# Mutating an antibody against a DUF721 protein

The starting design is an antibody Fv that sits across the strands and loops of a DUF721 domain-containing protein from Nitrospirota.

Target: MKTSLRVNSSDIPLNVFTQEYIANVLFGIVRSFGPDAKEINLIIDAGILSIGTDRGPLKLRKDFSRQLIHNTIKGMLSPLKGVLWLENITISSRKTHKQAAVGDRK

Starting design: VH: QVQLVQSGAEVKKPGASVKVSCKASGFNFTELVIHWVRQAPGQRLEWMGWINFKDGKTIYDAKFQGRVTITRDTSASTAYMELSSLRSEDTAVYYCARYDAEINTFDVWGQGTLVTVSS VL: DIVMTQSPDSLAVSLGERATINCKSSQSLSLSFGERMPLAWYQQKPGQPPKLLIYWASYRASGVPDRFSGSGSGTDFTLTISSLQAEDVAVYYCKQFQYPRTFGGGTKVEIK

Folding the sequences together gives this model.
């Protein structure tokens, strides 16, 4: 799995462990509220959370659910160096093929 | 049904302050985020900042930090933008706009408020 | 800050002809693999607020005619009006919606 993180127009470098960790959290969240997805785009802007997937946008009708996800994301990102201001957050995660090339093991 | 209505045009002298209002109707204030954008005559649109109505949190563009104050009154469903220490370069039309999280940009705009700064 | 540069500054096009407006960002708007670029196009007529045309670089806003289309990725984006109509005379702005939000300088479209 791969993850890209942008905070306030700055790309935040992520190691492989952190990319996979964030992706697993996001895919777990989306599966709790909707169908399986292969790509997730999560945006927090002005305290407003939106989640898009390759299966369409994720509608979050309850304020509790929005707060739960929002706080999960903030807590998850808080230890990262270079993330001083969490005003505009864009996270993109996708499932990757485990194969390195055609005809590989799995 | 959904609209933003701004206060009327203002004429100010340099050094004064101006406060523009933006009344929102047809919105759930717990999901309402208002951005402020200005446009000087013949110039590009310039983003100033936003306010989240739920908690009153604000973020400003660095250009306006220290001169701009954005506030809201939830009981009146109204946002305010105050710009202090006015200069002739602050002559512009000031817009409020609603952020739509489903499209990640502005879908509803106020009609604009002309602020003229002249001696 | 991400600088948005539009070209041309003005464009004269005959009725029914194609108009093409370009927007370039000073850094990539793409995330590593996302297809939804944080880029919008607005139309503004004299004395009016901007009107949203395109969001996520290529999605038409509700009520926008099919002759308007957006494309591009990374740093290079295009708004196309396939058959210019008289009511399309306006200034067109691109806008990126990361922090801080920045607009392009505008492209004035006129009838030739």
């Amino acid at each position: 799995m791969k993850t890209s993180l942008r905070v306030n127009s700055s790309d935040i470098p992520l190691n492989v462990f952190t990319q996979e960790y964030i992706a697993n959290v996001l895919f777990g969240i989306v599966r709790s509220f909707g169908p399986d997805a292969k790509e997730i785009n999560l945006i927090i802007d002005a305290g407003i959370l939106s989640i898009g997937t390759d299966r369409g946008p994720l509608k979050l009708r309850k304020d509790f659910s929005r707060q739960l996800i929002h706080n999960t994301i903030k807590g998850m990102l808080s230890p990262l160096k270079g993330v001083l201001w969490l005003e505009n957050i864009t996270i993109s995660s996708r499932k990757t093929h485990k194969q390195a090339a055609v005809g590989d093991r799995k | 049904q959904v609209q933003l209505v701004q206060s009327g045009a203002e004429v100010k002298k340099p050094g004064a302050s101006v406060k523009v209002s933006c009344k929102a109707s047809g919105f759930n204030f717990t999901e309402l985020v208002i951005h402020w954008v200005r446009q000087a005559p013949g110039q590009r649109l310039e983003w100033m900042g936003w306010i989240n109505f739920k908690d009153g949190k604000t973020i400003y563009d660095a250009k306006f930090q220290g001169r701009v104050t954005i506030t809201r009154d939830t009981s009146a469903s109204t946002a305010y933008m105050e710009l202090s220490s006015l200069r002739s370069e602050d002559t512009a039309v000031y817009y409020c706009a609603r952020y739509d999280a489903e499209i990640n940009t502005f879908d509803v705009w106020g009609q604009g408020t002309l602020v003229t700064v002249s001696s | 800050d991400i600088v948005m540069t539009q070209s041309p500054d003005s464009l004269a096009v005959s009725l029914g002809e194609r108009a093409t407006i370009n927007c370039k960002s000073s850094q990539s708007l793409s995330l590593s693999f996302g297809e939804r670029m944080p880029l919008a196009w607005y139309q503004q007529k004299p004395g009016q607020p901007p009107k949203l045309l395109i969001y996520w670089a290529s999605y038409r806003a509700s009520g926008v005619p099919d002759r308007f289309s957006g494309s591009g990725s990374g740093t290079d984006f295009t708004l196309t009006i396939s058959s210019l109509q008289a009511e399309d005379v306006a200034v067109y702005y691109c806008k990126q919606f990361q922090y801080p939000r920045t607009f392009g300088g505008g492209t004035k479209v006129e009838i030739k």

The heavy chain covers target A46 and I48 and forms salt bridges with K59 and D63. The light chain holds target R6, S9 and D45. Antibody residues are marked heavy or light throughout, and unmarked ones are the target's. Numbering is sequential along each chain.

All structures, gains, losses and ties described here are computational estimates, not measurements.

## 1. Light Y99R

Light Y99, in CDR-L3, rests against N8 and hydrogen-bonds to S9 through its backbone. Suppose it becomes arginine: what happens to binding?

Result: It is predicted to weaken, so the starting design stays. No reliable pose emerges to explain why.

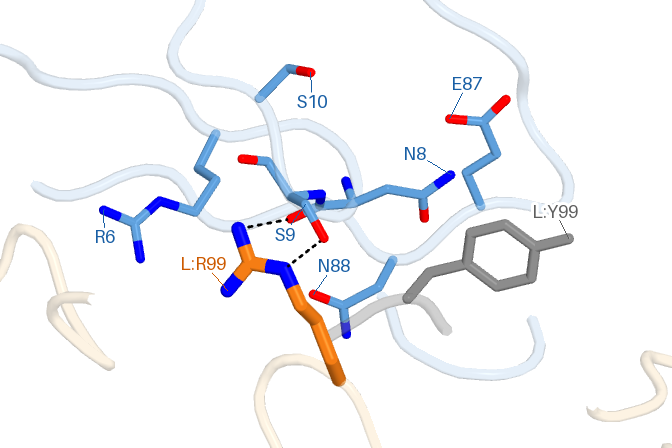
Light Y99R near R6, N8 and S9, with the old side chain gray, the new one orange and target residues blue. The close-ups each come from a single predicted structure, whose polar contacts are dashed; the description keeps to bonds found in a majority of the models.

## 2. Heavy I59F

Heavy I59, in CDR-H2, lies against E87. Is phenylalanine likely to harm binding?

Result: No, it is predicted to help, and it is kept. The ring meets W85, and aromatic packing may explain the gain. Light Y99 also picks up a hydrogen bond to D45.

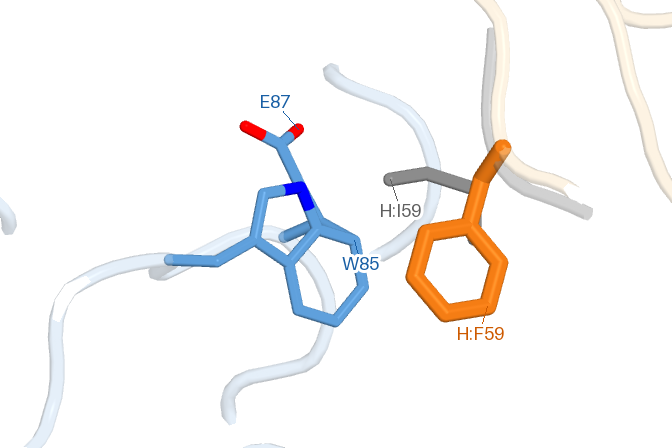
Heavy I59F beside W85 and E87.

## 3. Heavy E102D, light Q27H/L29W

Heavy E102, in CDR-H3, pairs with K59. In CDR-L1, light Q27 grazes S9 and the light L29 backbone bonds to R6. Are these mutations harmful or helpful?

Result: Neither, by prediction, so they are left behind. The pose shifts, heavy D102 pairs with R66, and neither new light residue holds a contact. Gains and losses may cancel.

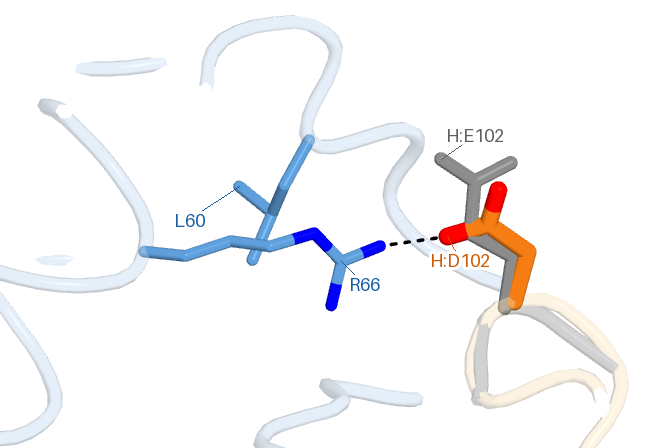
Heavy E102D near L60 and R66, with the old binder overlaid on the new pose.

## 4. Heavy N52V, light S30W

Heavy N52, in CDR-H2, hydrogen-bonds to the A46 backbone, while the light S30 backbone bonds to R6. What if both turn hydrophobic?

Result: Predicted binding falls sharply, and the mutant is dropped. Its pose is uncertain. Valine's side chain cannot hydrogen-bond and tryptophan may crowd CDR-L1, so either could be responsible.

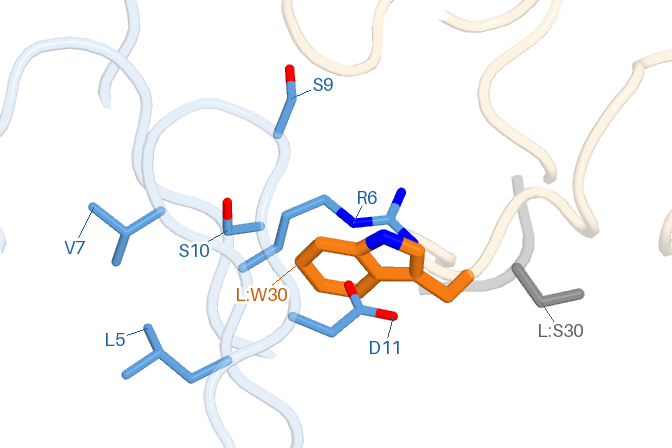
Light S30W near L5, R6 and V7, with the mutant overlaid on the earlier pose.

## 5. Heavy K54S, light R36L

Heavy K54, in CDR-H2, pairs with D63, while light R36, in CDR-L1, skims N41, G52 and T53. Is removing both charges likely to hurt?

Result: Yes, weaker binding is predicted, and neither mutation is kept. The pose moves and neither replacement settles on the target, perhaps leaving the lost salt bridge uncompensated.

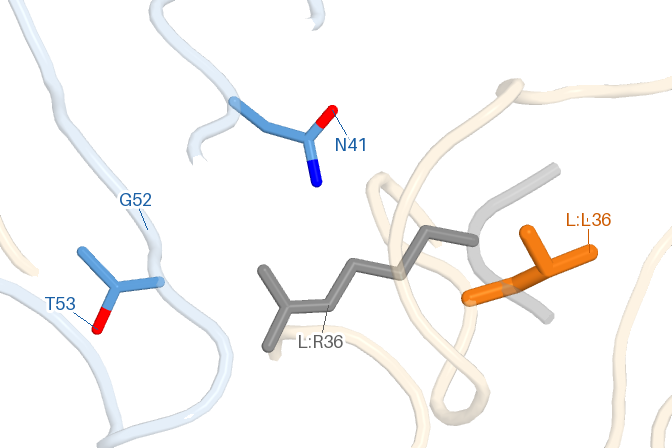
Light R36L near N41, G52 and T53.

## 6. Light R36M/P38F

Light R36 only brushes the target, and nearby light P38 just reaches R6. Are methionine and phenylalanine harmful or helpful?

Result: Helpful, by prediction, and both carry forward. In a shifted pose, light M36 lies along E39, G52 and T53, its backbone bonding to E39, while light F38 covers N41 and I43. This packing across the strands plausibly outweighs losing the D63 salt bridge and the W85 contact.

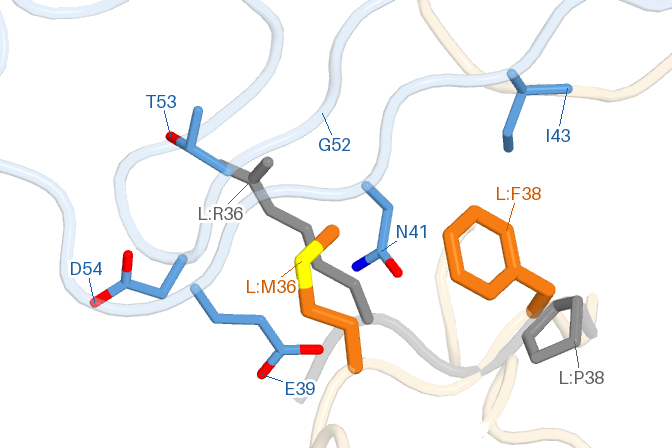
Light R36M/P38F near E39, N41, I43 and G52, with the old binder overlaid on the new pose.

## 7. Heavy A101P

Heavy A101, in CDR-H3, touches I48 and makes a backbone hydrogen bond to S50. Suppose proline replaces it: what happens?

Result: Little change is predicted, so alanine stays. Proline makes the same contacts, suggesting the loop accommodates its ring.

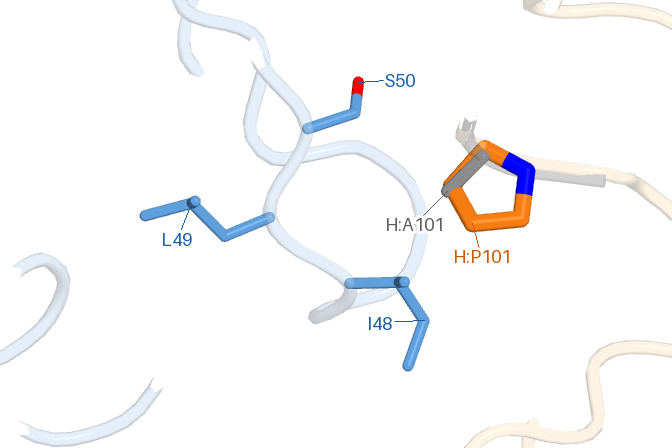
Heavy A101P beside I48, L49 and S50.

## 8. Heavy T30S/E102D, light F33A

Heavy T30 grazes I48, and heavy E102 now only skims S50, P57 and K59. Light F33, in CDR-L1, lies over K2, T3, S4 and R94. Is shrinking all three likely to hurt?

Result: No, binding is predicted to improve, giving a new best design so far. Light A33 adds backbone hydrogen bonds to S4 and R94, heavy D102 pairs with K59, and heavy S30 remains marginal. Alanine may let the backbone approach more closely, though no single mutation can take the credit.

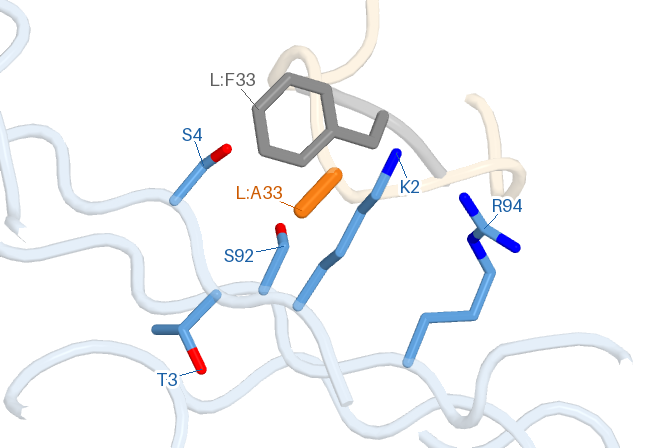
Light F33A beside K2, T3, S4 and R94.

## 9. Light E35K/W56Y/R101N

Light E35 forms a salt bridge with R94, as light R101 does with D45. Light W56, in CDR-L2, covers G52, G56 and P57. Is replacing them harmful or helpful?

Result: Very harmful, by prediction, and all are discarded. Both salt bridges vanish, light K35 puts a positive charge beside R94, and light Y56 makes only glancing contact. Poorer charge matching probably contributes.

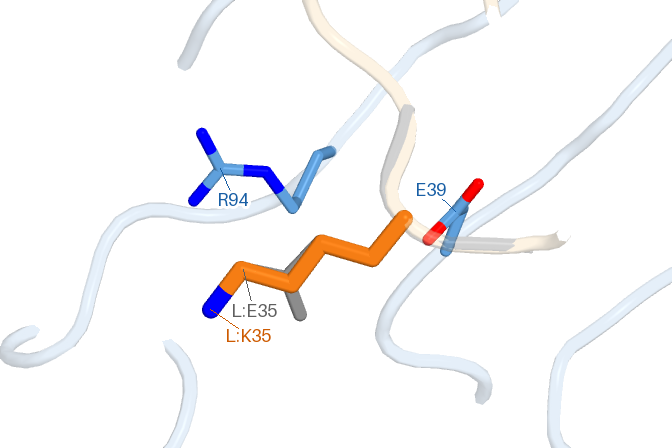
Light E35K beside E39 and R94.

## 10. Heavy Y99R/A101P

Heavy Y99, in CDR-H3, now scarcely reaches D45, while heavy A101 holds I48 and S50. What happens if arginine and proline go in together?

Result: Predicted binding hardly moves, and neither is adopted. Heavy R99 gains a salt bridge to D45 and a hydrogen bond to its backbone, but heavy P101 loosens from I48 and S50, possibly offsetting that.

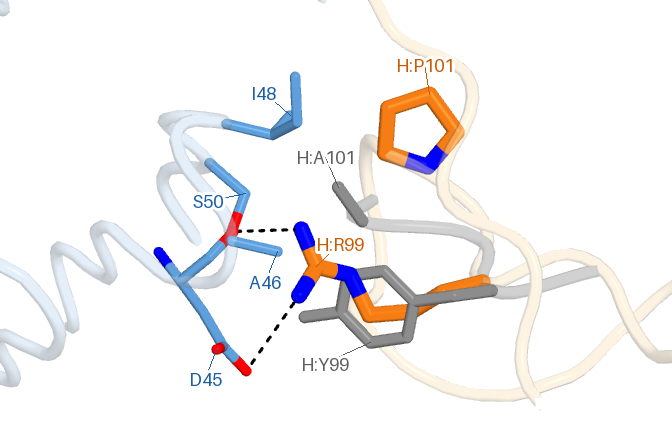
Heavy Y99R/A101P near D45, A46, I48 and S50.

## 11. Heavy A101P

Heavy A101 still contacts I48 and S50, now with heavy D102 next door. Is proline alone likely to hurt in this setting?

Result: No, it is predicted to be neutral, and alanine again stays. The unchanged contacts probably explain the tie.

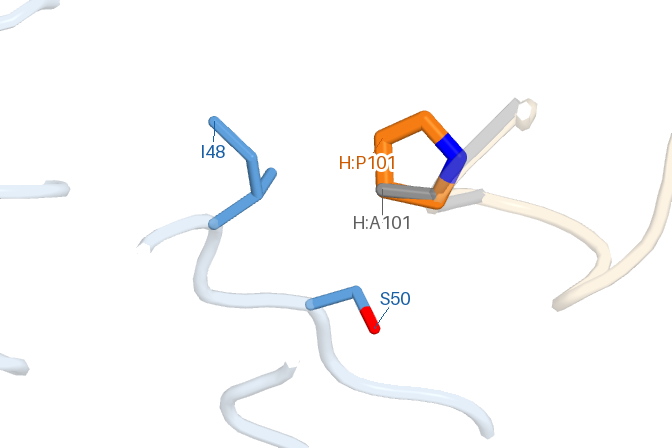
Heavy A101P beside I48 and S50.

## 12. Heavy V33L

Heavy V33, in CDR-H1, sits against A46 and I48. Is the longer leucine harmful or helpful?

Result: Neither, as modelled, so valine remains. Leucine covers the same residues while CDR-H3 loses contacts with I48 and S50, so extra bulk seems to buy nothing.

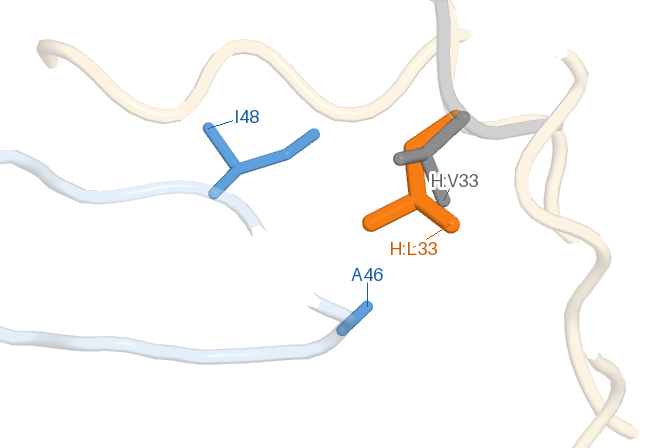
Heavy V33L against A46 and I48.

## 13. Heavy D102W, light A33H

Heavy D102 pairs with K59, and the light A33 backbone bonds to S4 and R94. Suppose both grow rings: how does binding respond?

Result: It is expected to weaken, and the mutant is set aside. Heavy W102 trades the salt bridge for packing along L58, K59 and L60, while light H33 merely brushes R94. The added packing apparently cannot replace the polar bonds.

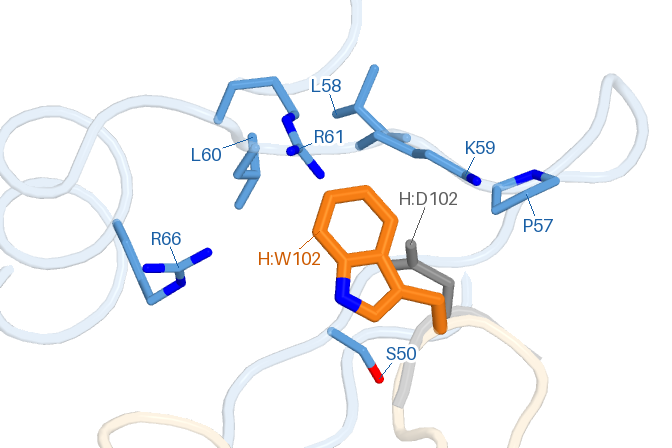
Heavy D102W near L58, K59 and L60.

## 14. Light F38V/Y99F

Light F38 covers N41 and I43, while light Y99 touches N88 and hydrogen-bonds to D45. Is trimming both likely to hurt?

Result: Yes, a large loss is predicted, so neither is kept. Light V38 hardly reaches I43. Light F99, lacking a hydroxyl, leaves D45 for N8, S9, W85 and E87. Light M36 also loses E39, suggesting that CDR-L1 loosens more widely.

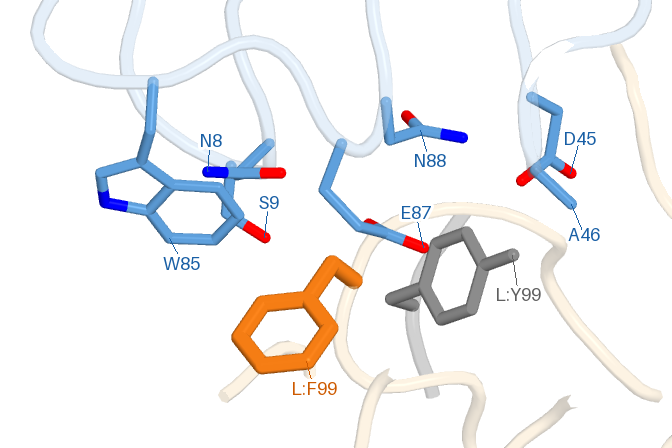
Light Y99F among N8, S9, D45, W85 and E87.

## 15. Heavy A101S, light G34Y/M36L

Heavy A101 contacts I48 and S50, light G34 skims E39 and S92, and light M36 holds E39, G52 and T53. Is this combination harmful or helpful?

Result: Strongly harmful, by prediction, and it is dropped. Heavy S101 keeps alanine's contacts, so suspicion falls on CDR-L1. Light Y34 presses against E39 and R94, light L36 loses the backbone bond to E39, and the loop sheds contacts with K2, T3 and S4.

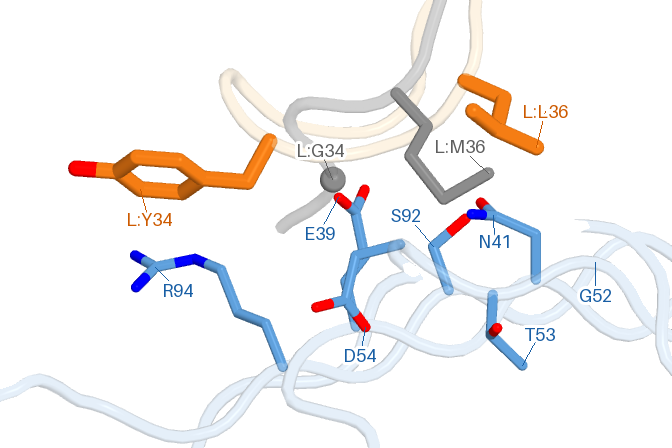
Light G34Y/M36L near E39, N41, G52 and R94.

## 16. Heavy S30T/V33I, light Y99N

Heavy S30 grazes I48, heavy V33 covers A46 and I48, and light Y99 engages D45 and N88. What if all three change?

Result: Binding is predicted to weaken, so the best design so far stands. The heavy positions keep their contacts, but light N99 makes only a backbone bond to S9. Losing the tyrosine is the likeliest cause.

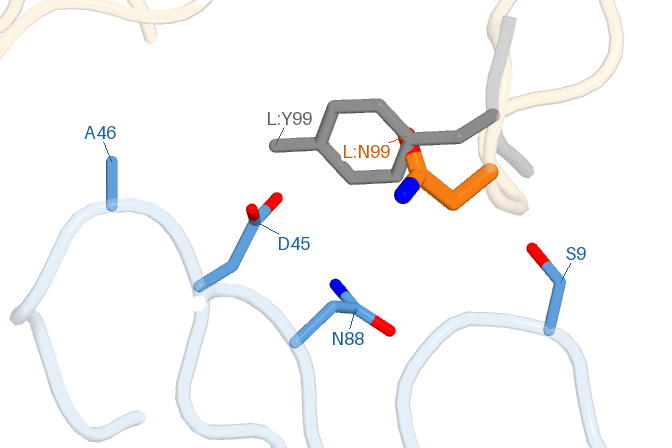
Light Y99N near S9, D45 and N88.

## 17. Heavy E31T/Y99R, light Q98L

Heavy E31, in CDR-H1, skims I48 and R66, heavy Y99 grazes D45, and light Q98 hydrogen-bonds to R6. Are these mutations likely to hurt?

Result: No, they are predicted to help, and all are kept. Heavy R99 forms a salt bridge with D45, heavy T31 rests against R66, and heavy D102 pairs with R66. Light L98 gives up the R6 bond. Arginine also appears in the neutral mutant 10, so any benefit seems to depend on the accompanying mutations.

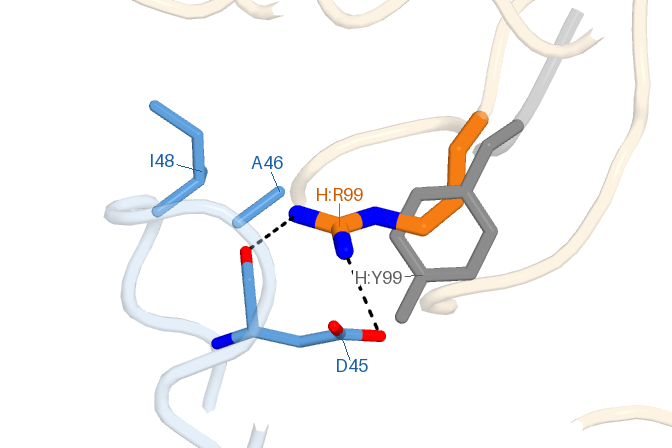
Heavy Y99R beside D45, A46 and I48.

## What this target wants

Mutant 17 is the overall best, with a confidently modelled interface and far better predicted binding than the start. It carries heavy T30S/E31T/I59F/Y99R/E102D and light F33A/R36M/P38F/Q98L.

Final design: VH: QVQLVQSGAEVKKPGASVKVSCKASGFNFSTLVIHWVRQAPGQRLEWMGWINFKDGKTFYDAKFQGRVTITRDTSASTAYMELSSLRSEDTAVYYCARRDADINTFDVWGQGTLVTVSS VL: DIVMTQSPDSLAVSLGERATINCKSSQSLSLSAGEMMFLAWYQQKPGQPPKLLIYWASYRASGVPDRFSGSGSGTDFTLTISSLQAEDVAVYYCKQFLYPRTFGGGTKVEIK

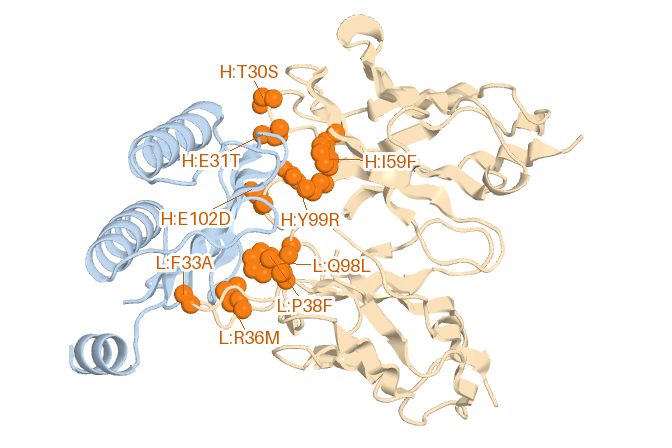
The final complex, with the target pale blue, the binder pale orange and side chains changed from the start as orange spheres.

The predictions favor a CDR-L1 lying close along the target's strands: small residues at light 33 and 34, methionine at light 36, and an aromatic ring at light 38 over N41 and I43, alongside light W56. They also favor complementary charges, with heavy R99 and light R101 at D45, light E35 at R94, and heavy D102 near K59 and R66.

Around A46, the favored design keeps a modest hydrophobic residue at heavy 33 and a hydrogen-bonding asparagine at heavy 52. Phenylalanine at heavy 59 is the only gain shown by a lone mutation, although it ends up against E87 instead of W85. Most other preferences are inferred from grouped mutations.

Every mutant replacing light Y99 fares worse, even though that tyrosine's D45 bond is absent from the final design. The predictions argue for keeping it, and against adding bulk at light 33 or 34 or removing the charged partners of D45 and R94.